An isoleucine on a target loop stood out at this site, lying against both of the binder helices that formed the interface. The target was the anaerobic ribonucleoside-triphosphate reductase-activating protein from Bacillota, and the binder was an 87-residue minibinder.

Target sequence: MRYAQIRKLDISNGEGIGIALFVQGCHFHCKNCFNQSTWNFDGGKPFTIDVKRHFLNLARNKYVSRVSILGGEPLAAENYLEVEQLCRGINKPIWLYTGYIFNEIPCKSILEFVDVIVDGQYIDSLKDFSLKFRGSSNQYIWKKDKDNHWYKEE

Starting binder: NAEDERTLYEILYMNALIAKKIKEGKYSPDDPALAEYLEGSIIISAKHALEQIRSIAASLKADVKSSSDESKAKFAELMKILAEIKQ

A model of the two together, with the target as the first chain:
């Protein structure tokens, strides 16, 4: 897969201080998306093994309390296998952002490796700048409890 | 390490300043001048960003005591701007 950006000390895309991976490529192309530069699957940079090792090392920083995966679409056919393999190597809570509705996520195996999902496409007519970690009121935060049961955070 | 601490305090300060300007109506979240801080983020809620920054700053108070004078000064700038911003 390819990636657009790695943000080393991220406070915007999850609770606490994190490391964020912005994957390249998105098939949803939501109107007025905030990350339009991440749409083209041929854009960005190759996510090589050396880049993956660097990302995993950044996640070990003592100030980092979670990892976020977003950008384009992490669960796109071009991305999801490498995203899942990356998640297997992360020993901190993982936040994954997807345009898929939670119950329609095609690669169910990812649910075993992530801790928080922010679901749903950005819908500009429903934008709400008061929301936590979301742009529009159709998007929800899903969390996994200690027994691995998913619930919608209201 | 001292460089990581200084960089973290600078990031928190700049995000607090941006959130302040959005809350004051001086910036739109889609403003091109904010591209460095908004590109690659799904959404910035100014209220939520400030709540996050306040929470993170509170958790760093102990670390700041053992920081360099430069890092302490950056943290003090952060705390001053957070005090100027109403909830």

The structures and outcomes below were computed with a structural model and remain plausible but untested predictions.

At the start, the binder's first helix lay along target Leu9, Ile11 (the isoleucine in question) and Tyr63. Its second helix ran from target Lys132 and Phe133 past Ile11 to Tyr63, and the connecting loop reached target Arg7, Asn35 and Phe129. Each mutant was made from the current lead, initially the starting binder, and compared with it.

## Mutant 1: I42L

Binder Ile42, in the connecting loop, only grazed target Phe34. With I42L, predicted binding stayed about level, and the mutation was not kept. Leucine packed against target Asn13, Tyr97 and Phe133, and its backbone hydrogen-bonded to Asn13, but these added contacts brought no evident benefit.

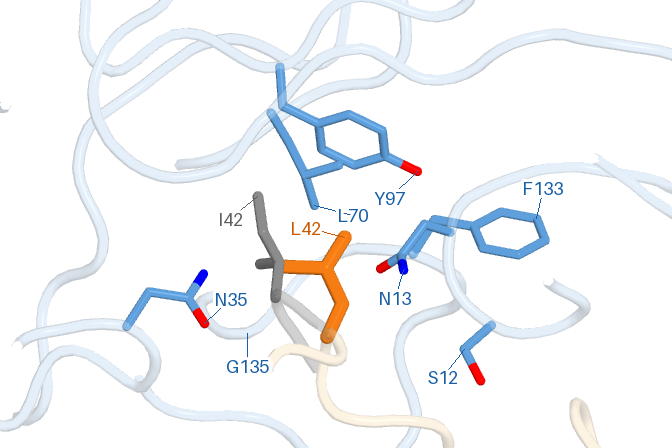
I42L, with the old side chain in gray, the new one in orange, and target residues including Asn13, Tyr97 and Phe133 in blue. The close-ups each come from a single predicted structure, whose polar contacts are dashed; the text counts only contacts that most of the models share.

## Mutant 2: Q52L

Gln52, on the binder's second helix, hydrogen-bonded to the backbone of target Ile11, Gly14 and Gly16. Set against the current lead, the Q52L mutant was predicted to be a weaker binder. It could not be placed reliably on the target. A leucine side chain cannot form hydrogen bonds, so it probably left those backbone groups without a partner.

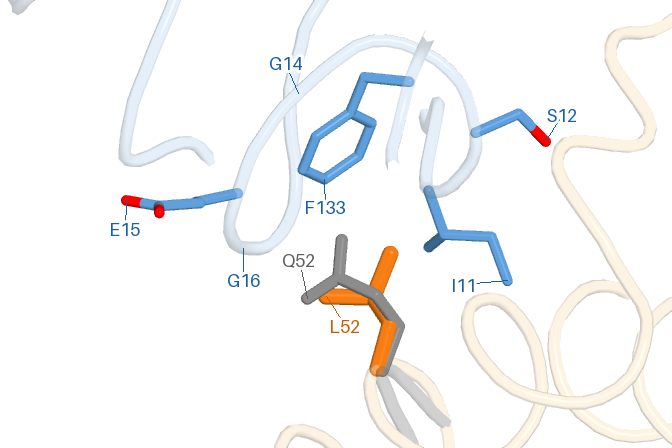
Q52L overlaid on the earlier pose, near target Ile11, Gly14 and Gly16.

## Mutant 3: L12T

Leu12, on the binder's first helix, rested against target Ile11. The model suggested that L12T left affinity lower than before. No dependable pose emerged, but threonine is shorter, more polar and less suited to helices, and may have covered the isoleucine poorly.

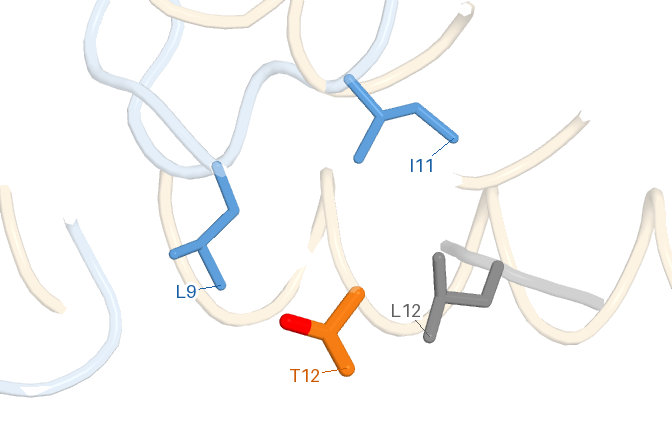
L12T overlaid on the earlier pose, beside target Leu9 and Ile11.

## Mutant 4: I44V+L60E

Binder Ile44, in the loop, brushed target Phe129, while Leu60, on the second helix, lay against target Tyr63. After I44V+L60E, the computed affinity was lower. The binding geometry was uncertain. Putting a charge in place of a hydrophobic contact with the tyrosine could have been costly, although neither mutation was tested alone.

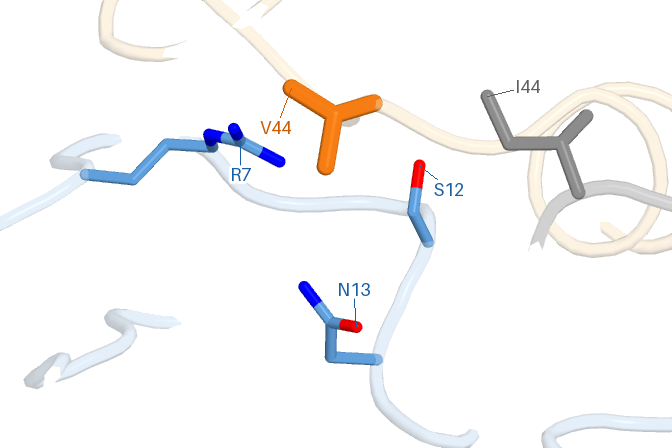
I44V overlaid on the earlier pose, with target Arg7, Ser12 and Asn13.

## Mutant 5: P29W

Pro29, in the binder's loop, touched target Phe129. The binding prediction for P29W was essentially no change, so proline stayed. Tryptophan met the same phenylalanine, and binder Ile43 now did too, which suggested that extra bulk at position 29 had little to offer.

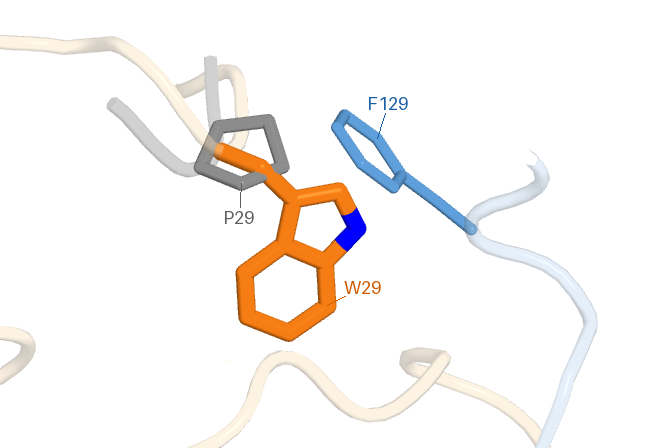
P29W beside target Phe129.

## Mutant 6: I53S

Ile53, on the binder's second helix, packed against target Ile11. As far as predicted binding went, I53S was detrimental. The model gave no trustworthy pose. A small, polar serine presumably removed part of the hydrophobic cover around the target's isoleucine.

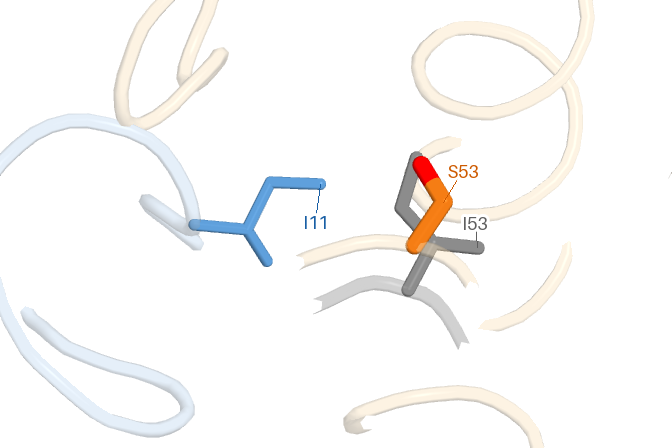
I53S superimposed on the earlier pose, next to target Ile11.

## Mutant 7: S41Y

Ser41, in the binder's loop, hydrogen-bonded to target Arg7. Given S41Y, modelled binding dropped sharply. The mutant found no convincing placement, possibly because a tyrosine ring could not fit where the small serine had approached the target.

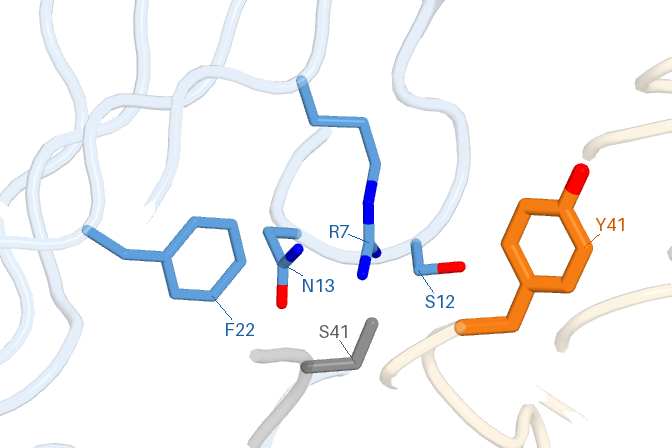
S41Y superimposed on the earlier pose, among target Arg7, Ser12, Asn13 and Phe22.

## Mutant 8: I43D

Binder Ile43, also in the loop, made only glancing contact with target Ser12. The I43D mutant was expected to bind more weakly than the current lead. Its pose was unresolved, and so faint an original contact did not explain the loss. The cost of shielding a carboxylate from water was one possibility.

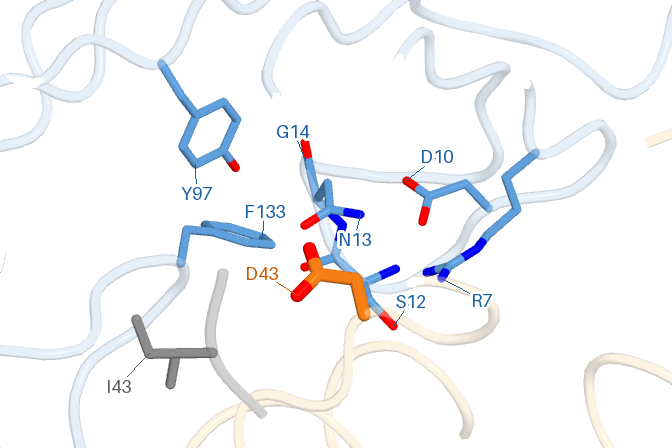
I43D superimposed on the earlier pose, near target Asp10, Ser12 and Phe133.

## Mutant 9: I42T

Binder Ile42, still just grazing target Phe34, was changed to threonine. The model suggested that I42T left affinity higher than before, and this mutant became the current lead. Thr42 hydrogen-bonded to target Asn13 and packed against Phe133. Since leucine had also reached Phe133 without benefit, the gain probably came from a compact side chain offering a hydroxyl to a partly polar site.

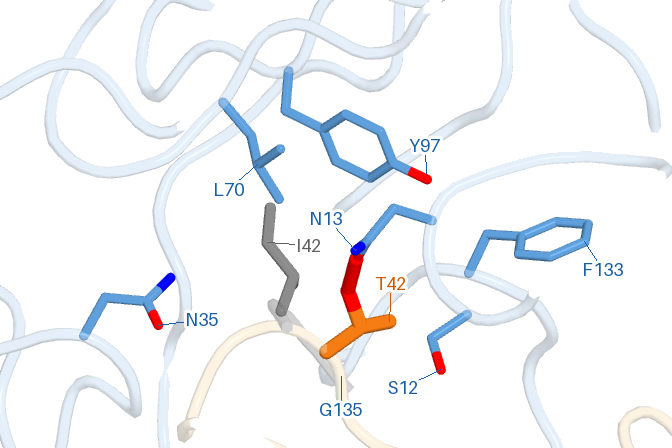
I42T among target Ser12, Asn13, Tyr97 and Phe133.

## Mutant 10: T7I

In the current lead, Thr7 on the first helix lightly touched target Leu9. After T7I, predicted affinity was about the same, and threonine was retained. Ile7 packed against Leu9, but the binder's own Ile11 lost that contact, so one may simply have replaced the other. Binder His48 also gained contact with target Leu131.

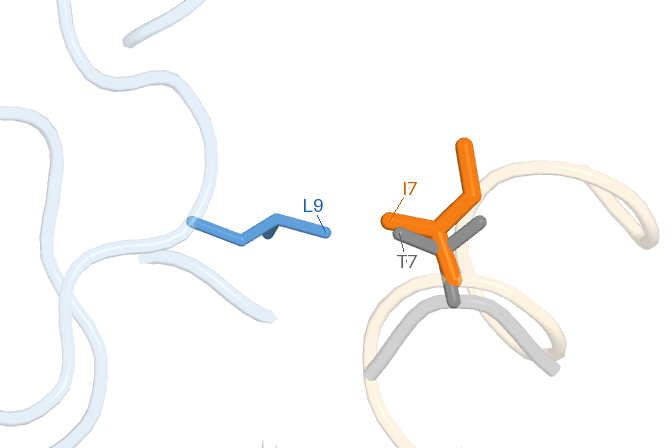
T7I beside target Leu9.

## Mutant 11: Q52F+I56L

On the binder's second helix, Gln52 bonded to the backbone of target Ile11, Gly14 and Gly16 and touched Glu15, while binder Ile56 lay against target Ile11, Gly16 and Ile17. The binding prediction for Q52F+I56L was a large loss. No reliable complex was obtained. As with Q52L, removing the amide was a likely cause, though the altered branching at position 56 may have contributed.

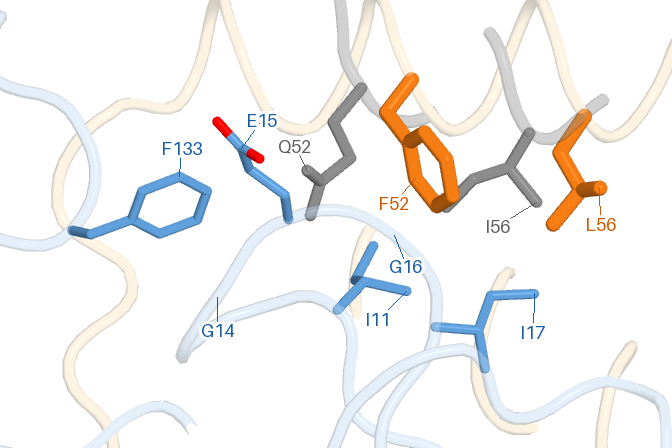
Q52F+I56L with target Ile11, Gly14, Glu15, Gly16 and Ile17.

## Mutant 12: N15F+I44R

Binder Asn15, on the first helix, rested on target Ile11, and binder Ile44 skimmed target Phe129. For predicted binding, N15F+I44R was highly beneficial, and both mutations joined I42T in the current lead.

Phe15 offered target Ile11 a broader nonpolar face, and Arg44 lay against target Phe34 and Phe129, whose rings can suit a long, cationic side chain. The pose also shifted. Binder Thr7 took over from Asp4 in bonding to target Asn61 and touched Tyr63, binder Asp4 moved against target Lys62, and binder Glu5 left Tyr63. Either mutation, or both, could have produced the gain.

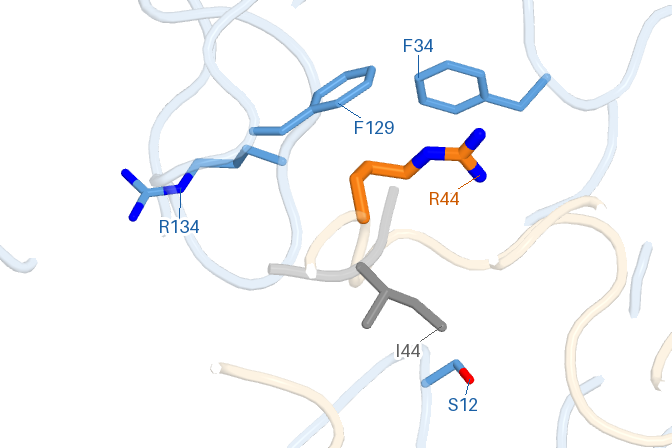
I44R among target Ser12, Phe34, Phe129 and Arg134.

## Mutant 13: L38F+R44Y

In the binder's loop, Leu38 scarcely reached target Arg7 and Ser12, while Arg44 contacted target Phe34 and Phe129. With L38F+R44Y, computed binding fell steeply. The Phe38 backbone bonded to Arg7, and Tyr44 met target Phe34, Phe133, Arg134 and Gly135 but not Phe129. The pose shifted, returning binder Asp4 and Glu5 to their starting contacts. This reversal hinted that arginine had supported the newer pose, although L38F could not be excluded as a cause.

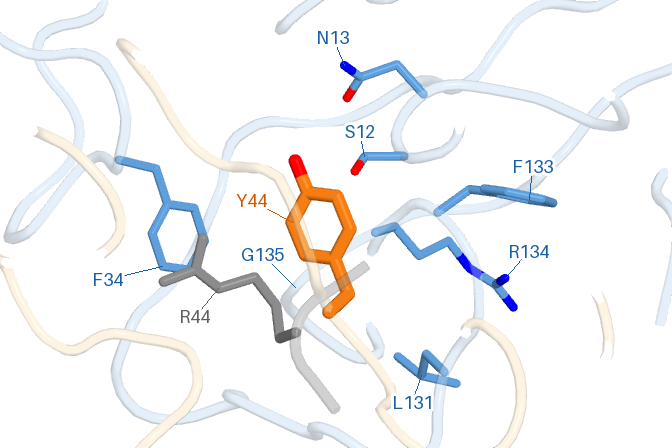
R44Y with target Phe34, Phe133, Arg134 and Gly135.

## Mutant 14: G40Q+D63Q

Binder Gly40, in the loop, sat loosely against target Asn13, Phe22, Phe34, Asn35 and Leu70. Asp63, on the second helix, formed a salt bridge with target Lys62 and both bonded to and packed against Tyr63. The G40Q+D63Q mutant was modelled as a weaker binder than the current lead.

Gln40 touched target Phe22 and Asn35 and bonded to Ser37, while Gln63 kept only the packing. Binder Glu10 reached target Leu9, but binder Glu36 lost its backbone bond to target Arg7. The lost polar interactions may have outweighed the additions, with neither mutation singled out.

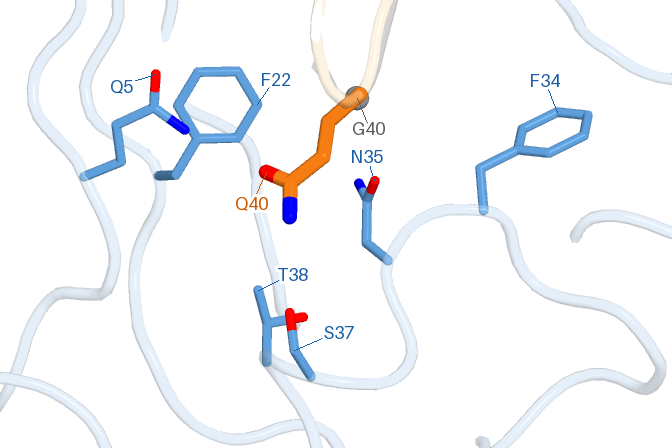
G40Q near target Phe22, Asn35 and Ser37.

## Mutant 15: E39P

Glu39, in the binder's loop, hydrogen-bonded through its backbone to target Arg7. The model suggested that E39P left affinity far lower than before. Proline kept that bond, and binder Gly40, Thr42 and Gln52 gained others, but binder Glu36 and Tyr37 lost their backbone bonds to Arg7, and binder Ile53 parted from target Ile11. Proline restricts backbone angles and probably distorted the loop around the arginine.

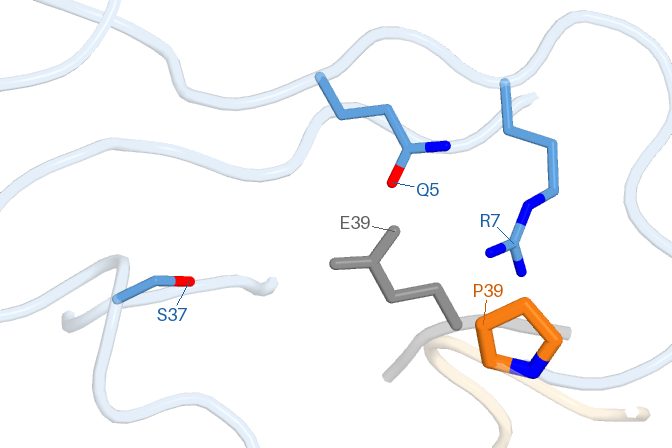
E39P with target Gln5, Arg7 and Ser37.

## Mutant 16: T7I+S41N

Binder Thr7 now bonded to target Asn61 and touched Tyr63, and binder Ser41 bonded to target Ser12. After T7I+S41N, expected affinity was lower. Both new side chains touched the same partners without hydrogen bonds. Binder Asp4 regained its bond to Asn61, but binder Glu36 and Ile53 lost their links to target Arg7 and Ile11, respectively. T7I had appeared neutral only in the earlier pose, so either mutation could have been responsible.

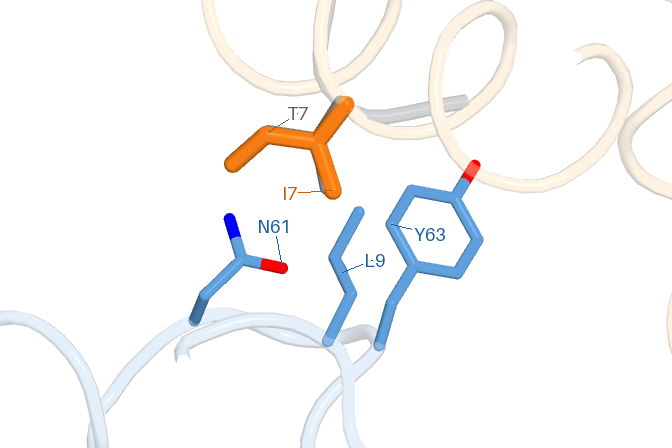
T7I among target Leu9, Asn61 and Tyr63.

## Mutant 17: D4V+L38W

Binder Asp4, on the first helix, lay against target Lys62, and binder Leu38 brushed target Arg7 and Ser12. The binding prediction for D4V+L38W was a loss. Val4 met target Tyr63, Trp38 covered target Ile11 and Ser12, and binder Thr42 added a backbone bond to Ser12. Binder Glu36 and Ile53 again lost their contacts. Crowding by tryptophan and removal of a negative charge near the lysine were both plausible causes.

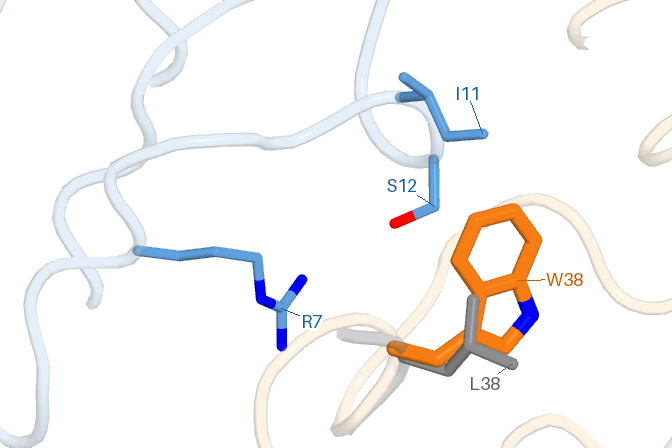
L38W beside target Arg7, Ile11 and Ser12.

## Mutant 18: A49Y

Ala49, on the binder's second helix, had no consistent contact with the target. As far as predicted binding went, A49Y was roughly neutral, and it was not kept. Tyrosine packed against target Ile11 and Ser12 and bonded to Ser12, and binder Thr7, Gly40 and Thr42 gained contacts. These may have been offset by the hydrogen bonds lost between Thr42 and target Ser12 and Asn13, and between binder Glu36 and target Arg7.

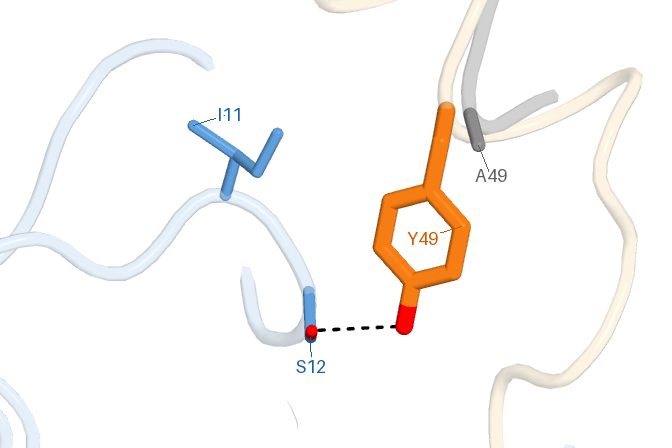
A49Y beside target Ile11 and Ser12.

## The final design and what the target favored

The best design overall carried N15F+I42T+I44R and was predicted to bind far better than the starting binder, with a confidently modelled interface.

Final binder: NAEDERTLYEILYMFALIAKKIKEGKYSPDDPALAEYLEGSTIRSAKHALEQIRSIAASLKADVKSSSDESKAKFAELMKILAEIKQ

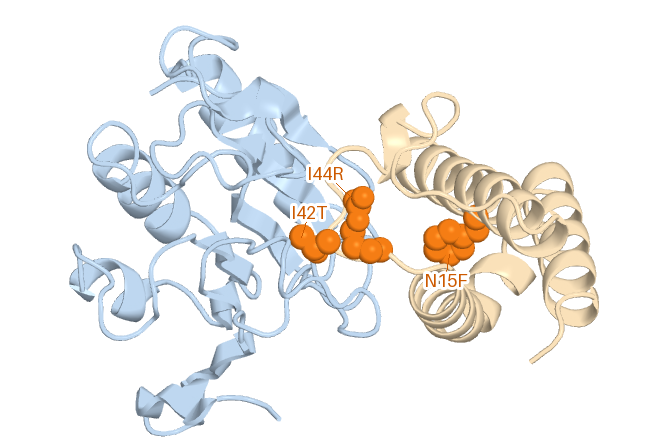
The whole final complex, with the target in pale blue, the binder in pale orange and the side chains changed by N15F+I42T+I44R as orange spheres.

On the binder's helices, the predictions favored hydrophobic side chains around target Ile11, supplied in the final design by Phe15, Ile53 and Ile56, together with Gln52 for hydrogen bonds to the nearby target backbone. Binder Leu8, Ile11 and Leu60 covered target Tyr63, while the acidic Glu51 and Asp63 paired with target Lys132 and Lys62.

In the binder's loop, they favored a backbone able to bond to target Arg7 through positions 36, 37 and 39, small hydroxyl side chains at 41 and 42, and isoleucine over aspartate at 43. Arg44, against target Phe34 and Phe129, was favored in combination with Phe15.

The predictions argued against proline at binder position 39, a bulky ring at 41, small polar residues at 12 or 53, and nonpolar replacements for Gln52. Larger side chains often added contacts without improving predicted binding, particularly when existing hydrogen bonds in the loop were lost.